# Side-chain changes in a nanobody against a DUF192 protein

The target is a DUF192 domain-containing protein from Pseudomonadota.

Target sequence: MLSLRQAARRSILMAGMLLAAVPSYAADVTFEKAQLTIATTDGKMHTFTVELALDSNQRAQGLMFRREMPADHGMVFDFGQTRQVMMWMKNTFLSLDMLFVSKDGKVETIHENAVPHSESIIDSRVPVAYVVELNAGVAKTLSITPGARVVLPSQLPAAKPD

Starting nanobody (both chains numbered sequentially): QVQLQESGGGLVQAGGSLRLSCAASGNIFIIAGMGWYRQAPGKEREFVAGIRGGSTTYADSVKGRFTISRDNAKNTVYLQMNSLKPEDTAVYYCAAFGDDPGKSYWGQGTQVTVSS

All structures and outcomes here are computed predictions, with no laboratory measurement of affinity behind them.

## CDR2 and the tip of CDR3

Round 1 applies R52V/G102Q to the starting nanobody, our initial working design, and the modelled interaction becomes much weaker. In CDR2, R52 originally rests against target W88, while G102 in CDR3 makes a backbone hydrogen bond to target R83. The variant cannot be placed reliably on the target. Valine may be too short to reach the tryptophan, or glutamine may restrict a turn that glycine makes easily. The pair is discarded.

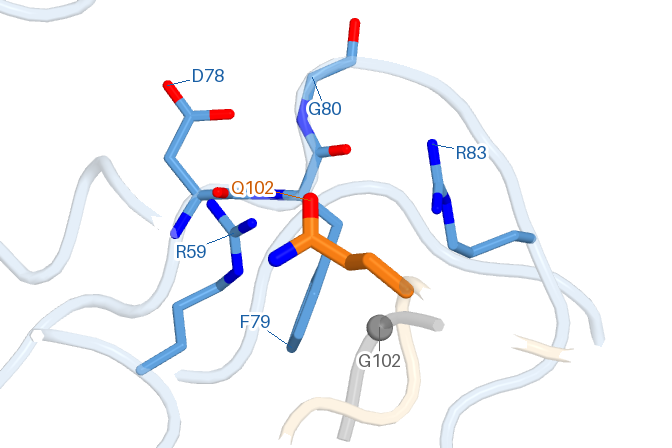
G102Q laid onto the earlier design's pose near target R59, F79 and R83, with the old side chain gray, the new one orange and target residues blue. Each close-up shows one of several predicted models, with close polar atoms joined by dashes; the discussion ignores those that don't recur across predictions.

In round 2, D100Y/P101S weakens the modelled interaction sharply. These CDR3 neighbours face the helical stretch around target S56 and R59. D100 hydrogen-bonds to S56 and forms a salt bridge with R59, and P101 sits against target R59, F79 and M87. No dependable arrangement emerges for the variant. A bulky ring at 100 could crowd the helix, while serine at 101 gives up proline's rigidity and nonpolar surface.

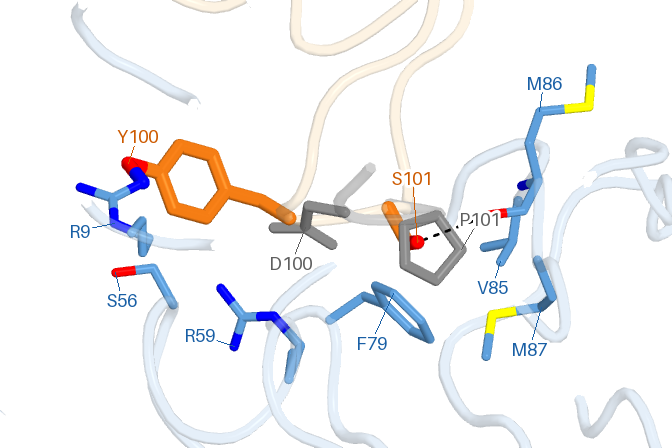
P101S and D100Y with target S56, R59, F79 and M87.

With T57D/D100T in round 3, the modelled interaction is again far weaker. T57 in CDR2 normally hydrogen-bonds to the backbone of target I121. Aspartate cannot donate a side-chain hydrogen bond as threonine can, and threonine at 100 puts a branch close to the loop backbone. Either could matter, but the variant's placement is too uncertain to tell.

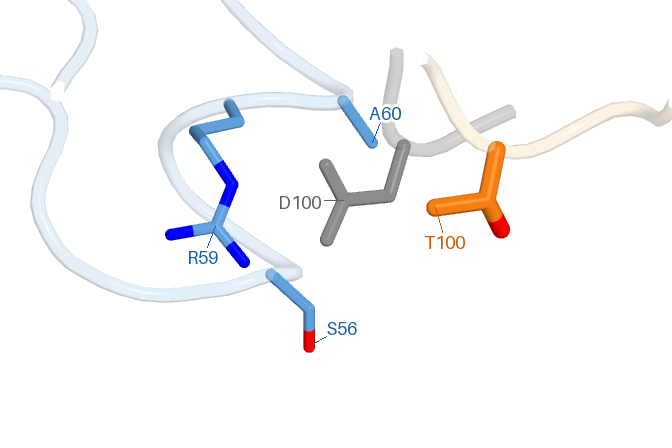
D100T beside target S56, R59 and A60.

Round 4 introduces G54Y/G102L, which weakens the modelled interaction. G54 in CDR2 only grazes target E119, and Y54 finds no consistent partner. L102 keeps the backbone bond to target R83 and adds packing against R59, F79, Q81 and R83, while binder S104 gains its own backbone bond to R83. In the framework, however, Y37 loses its packing on target Q84 and its hydrogen bond to D123, and F47 leaves D123. The added bulk may shift the nanobody, gaining loop contacts at the framework's expense. The starting sequence remains the working design.

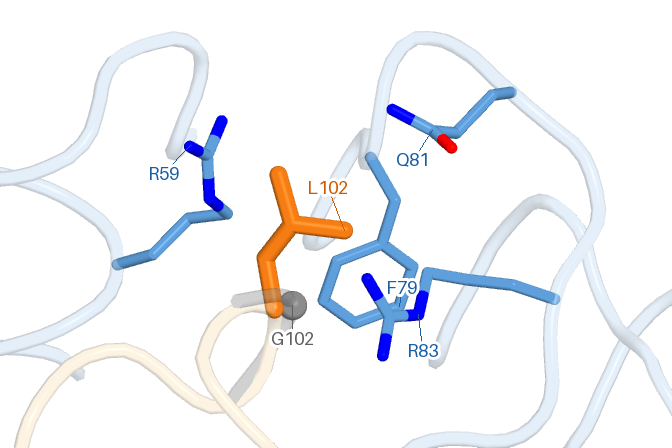
G102L among target R59, F79, Q81 and R83.

## CDR3 along the target's helix and nonpolar loop residues

D99W/D100E, in round 5, leaves the modelled interaction much weaker. D99 in CDR3 lies at the edge of contact with target A60 and W88, and tryptophan demands far more room there. Glutamate preserves the charge at 100 but extends it by one carbon, possibly too far for the space beside target S56 and R59. Without a trustworthy structure of the variant, neither explanation can be singled out.

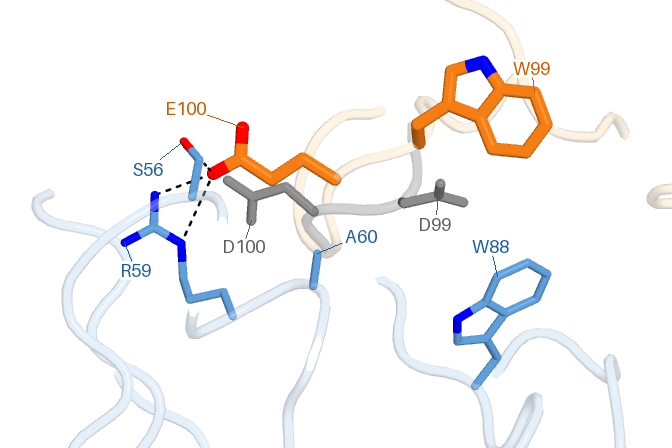
D100E and D99W near target S56, R59, A60 and W88.

Round 6 tests G53L/F97Y, and the modelled interaction weakens greatly. G53 in CDR2 just brushes target E119, whereas F97 in CDR3 lies against target M86 and I121. Those nonpolar side chains suit a phenyl ring and offer little to tyrosine's hydroxyl. Leucine could also distort CDR2 where glycine allows it to bend. The variant has no well-defined placement, so both remain inferences.

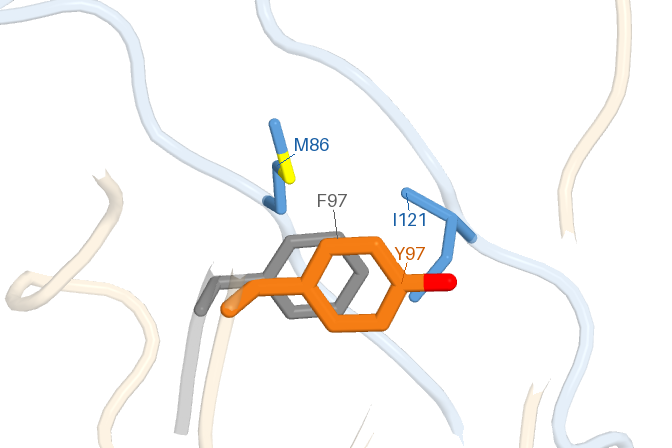
F97Y beside target M86 and I121.

The modelled interaction is also far weaker with G54R/D100N in round 7. Asparagine keeps roughly the shape of D100 but lacks the charge that pairs with target R59. Arginine at 54 might seem a natural partner for nearby target E119, yet no reliable complex is predicted. Replacing the flexible glycine may carry a cost of its own.

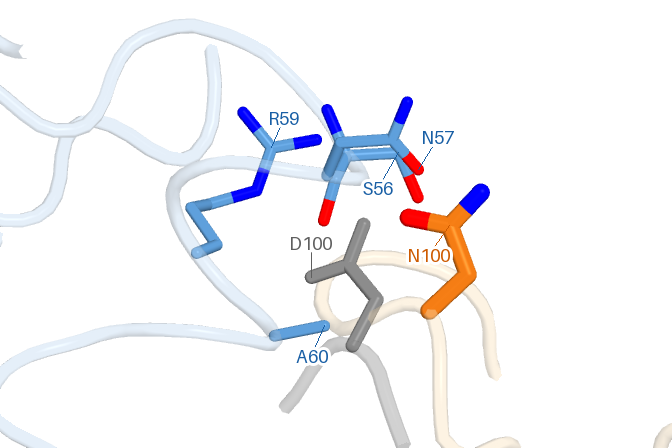
D100N laid onto the earlier design's pose, by target S56, N57, R59 and A60.

Round 8 combines T57D/D100E, with a large weakening of the modelled interaction. The binding arrangement becomes uncertain, so neither the bond from T57 to target I121 nor those from D100 to target S56 and R59 can be traced. Both substitutions have appeared with other partners, but never alone. Keeping a negative charge at 100 is evidently not enough in this combination, and the working design is unchanged.

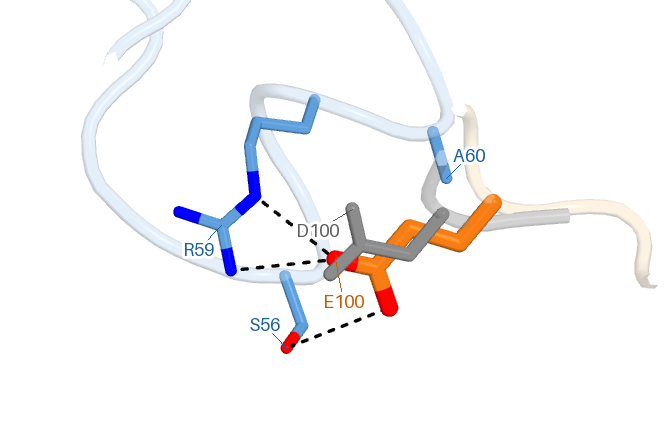
D100E next to target S56, R59 and A60.

## CDR2 near target E119 and the flanks of the CDR3 tip

In round 9, S55A/K103D makes the modelled interaction stronger. A55 in CDR2 rests on target E119 as serine did. In CDR3, K103 skims target S56 and R83, and D103 skims only S56. The clearer differences lie elsewhere: binder R52 gains a salt bridge with target E119, and binder F97 extends its packing to target W88. Removing the serine hydroxyl may leave E119 freer to pair with arginine, and an acid at 103 may suit a surface bearing R59 and R83 better than lysine does. Both changes enter the working design.

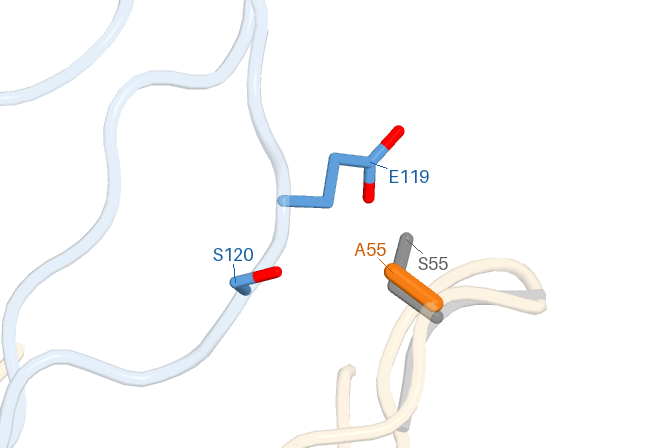
S55A with target E119 and S120.

Round 10 adds D99M/D100L, and the modelled interaction gets far weaker. The marginal contacts of D99 with target A60 and W88, and the polar bonds of D100 with target S56 and R59, give way to a complex that cannot be placed with confidence. Leucine has no side-chain group to bond with S56, and two nonpolar residues probably fit this partly polar surface poorly.

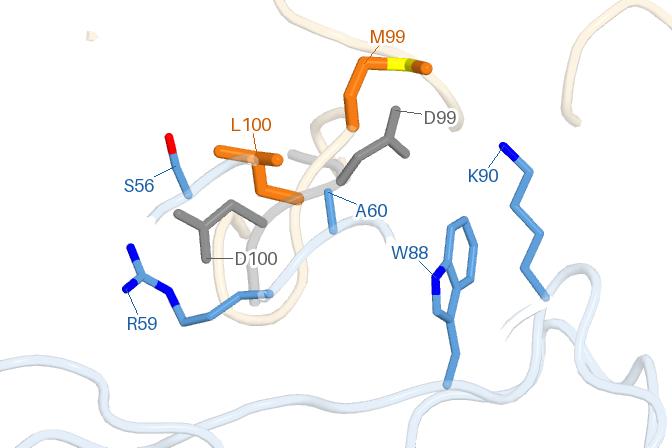
D100L and D99M near target S56, R59, A60, W88 and K90.

P101F/S104K, in round 11, greatly weakens the modelled interaction. F101 retains proline's packing against target R59, F79, M87 and W88 and also reaches F77. Where S104 only grazed target M86, K104 hydrogen-bonds to the backbone of Q84. Framework Y37 loses its packing on target D123, but the contacts hardly explain so large a decline. Proline may help to hold the loop's shape, which a larger ring cannot do simply by touching more. Neither change is kept.

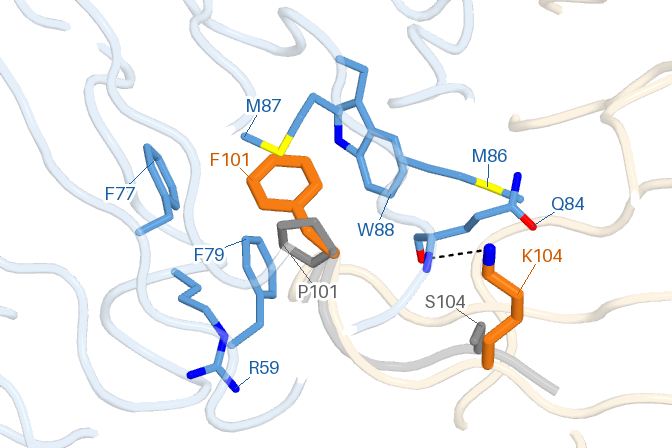
P101F and S104K with target R59, F77, F79, Q84, M87 and W88.

Round 12 brings T56L/G98T and a stronger modelled interaction. Binder position 56, in CDR2, remains at the fringe of target S120, and position 98, in CDR3, remains at the fringe of target W88. The contacts do not account for the gain. One possibility is that threonine steadies CDR3 by limiting the freedom of the former glycine. Both changes join S55A/K103D in the working design.

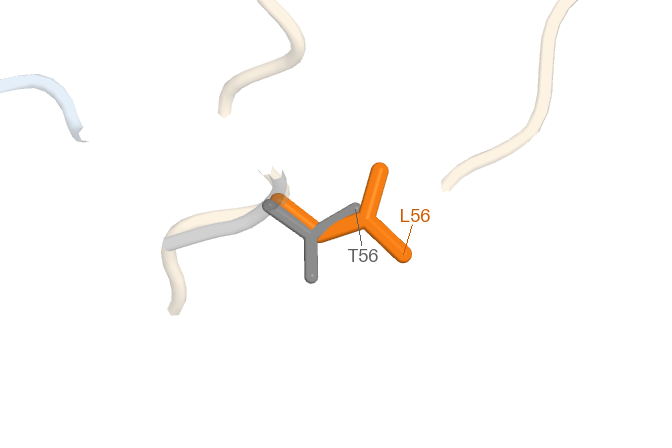
T56L, with no target residue close enough to be drawn.

Under A55S/P101R in round 13, the modelled interaction gets weaker. The restored binder S55 still lies against target E119. R101 hydrogen-bonds to the backbones of target R59 and W88, packs against F77, M87 and W88, and forms a salt bridge with E133, but gives up proline's packing on R59 and F79. Those new bonds may not repay the cost of ordering a long, charged side chain. The reversal at 55 could also contribute, and the working design keeps A55 and P101.

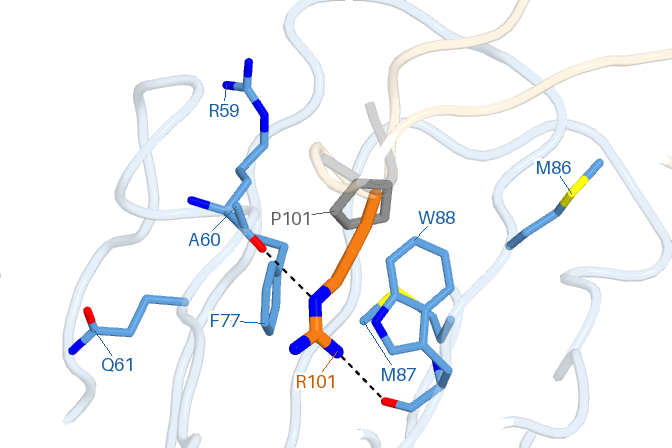
P101R among target R59, A60, F77, M87 and W88.

Round 14 makes D99L/S104Q, and the modelled interaction weakens by a wide margin. L99 packs against target W88, which aspartate scarcely reached. Q104 bonds to the backbone of target Q84 and rests on M86, where serine had no consistent contact. Meanwhile binder R52 moves onto target I121, escaping the like charge of K90 but losing its salt bridge with E119. That loss may outweigh the local gains, and the pair is dropped.

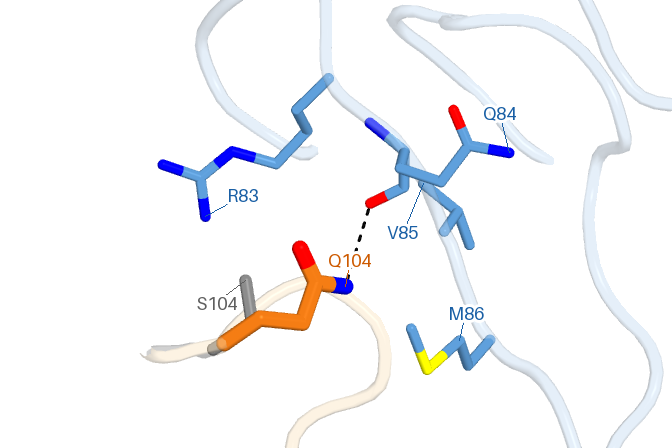
S104Q by target R83, Q84, V85 and M86.

## Around target R59 and R83

In round 15, D100Y/G102N yields a much weaker modelled interaction. With no credible placement for the variant, the bonds from D100 to target S56 and R59, and from G102 to target R83, cannot be followed. Tyrosine at 100 has now fared poorly with two different partners, which is consistent with limited room beside the helix, although asparagine could also disturb the turn.

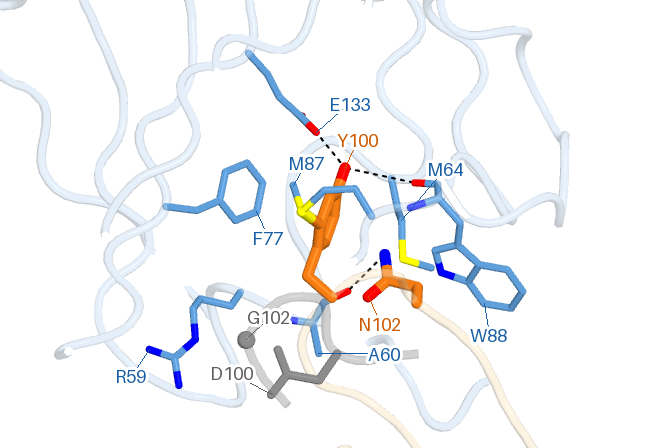
D100Y and G102N with target R59, A60, F77, M87 and W88.

Round 16 introduces D100S/S104N, and the modelled interaction gets stronger. S100 gives up the salt bridge with target R59, but hydrogen-bonds to both the side chain and backbone of target S56 and packs against S56 and A60. N104 bonds to the backbone of target Q84, where serine had no steady partner. Binder P101 gains a backbone bond to target R59, binder D103 bonds to target S56, and binder R52 packs against target K90. A smaller polar residue at 100 may let the loop settle closer to the helix, though the two changes cannot be credited separately. Both are carried into the working design.

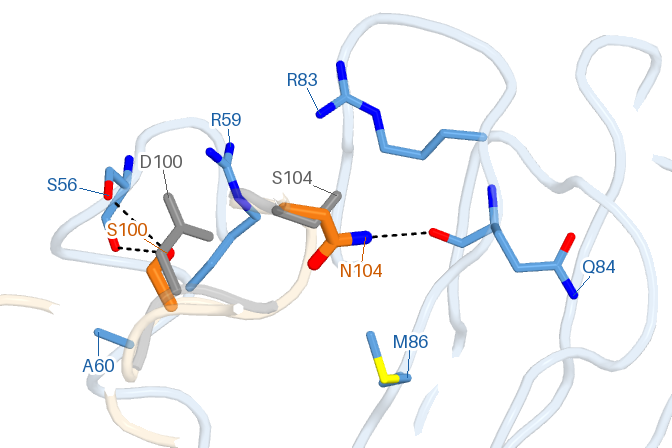
D100S and S104N with target S56, R59, A60, R83 and Q84.

With D99E/P101V in round 17, the modelled interaction is far weaker. E99 turns a marginal contact with target K90 into a salt bridge. V101 keeps proline's backbone bond to target R59 and its packing partners, adding F77. However, binder S100 loses contact with target A60, and binder D103 loses both its hydrogen bond to target S56 and a salt bridge with R59. The loop appears to rearrange at the expense of these neighbours, so neither change is retained.

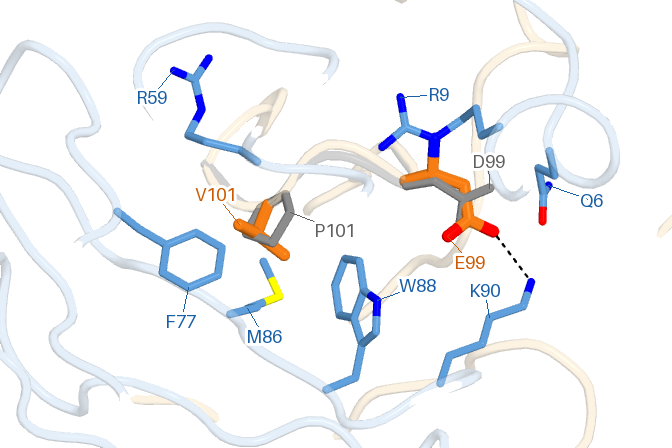
P101V and D99E with target R59, F77, M86, W88 and K90.

G50E/G102S, in round 18, weakens the modelled interaction severely. G50 in CDR2 sits just within reach of target I121, an unpromising neighbour for a charged glutamate. Serine could in principle keep the backbone bond from 102 to target R83, as leucine did, but no reliable arrangement is found. Crowding at 50 or lost flexibility at 102 may be responsible, and the working design stands.

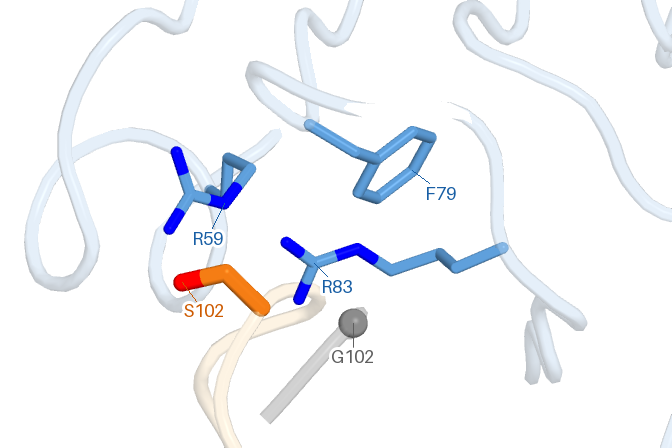
G102S laid onto the earlier design's pose near target R59, F79 and R83.

## The interface as a whole

The best design is that of round 16, carrying S55A/T56L/G98T/D100S/K103D/S104N. Its modelled interaction is far stronger than the starting nanobody's, and its interface is predicted with confidence.

Final sequence: QVQLQESGGGLVQAGGSLRLSCAASGNIFIIAGMGWYRQAPGKEREFVAGIRGGALTYADSVKGRFTISRDNAKNTVYLQMNSLKPEDTAVYYCAAFTDSPGDNYWGQGTQVTVSS

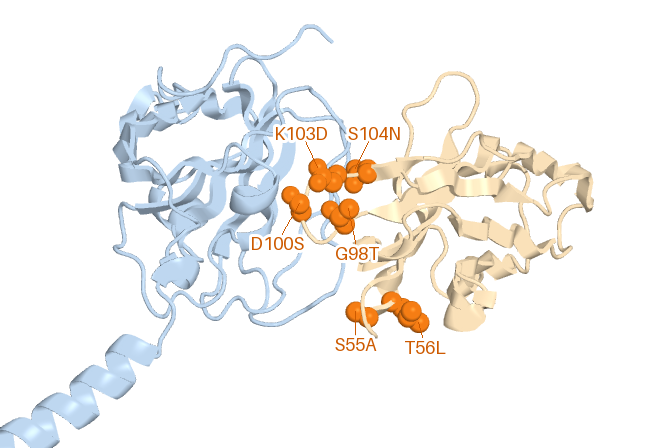
The final complex, with the target pale blue, the binder pale orange and side chains that differ from the start as orange spheres.

The predictions favor a compact CDR3 tip against the target's helix. Binder position 100 does best with a small hydrogen-bonding serine facing target S56, while D103 supplies the acid that pairs with target R59. P101 fits against target R59, F79, M87 and W88, and G102 bonds through its backbone to target R83. At 104, asparagine reaches the backbone of target Q84; lysine and glutamine do so too, but only in variants predicted to be weaker.

Aromatic side chains carry the other side of the interface, with binder F97 on target M86, W88 and I121, Y37 on Q84, M86 and D123, and F47 on I121 and D123. In CDR2, the favored arrangement has the long, basic R52 lying on target W88 and pairing with E119, a small A55 beside E119, and T57 bonding to the backbone of target I121.

Because every change comes paired, the cautions are provisional. The predictions disfavor residues at 100 that are bulky, branched or longer than aspartate, as well as the neutral amide, and they disfavor replacing D99, P101 or the glycines at 50, 53, 54 and 102. Above all, they argue against adding local contacts at the cost of the framework's hold on target D123, the salt bridge to target E119 or the bonds to target S56 and R59.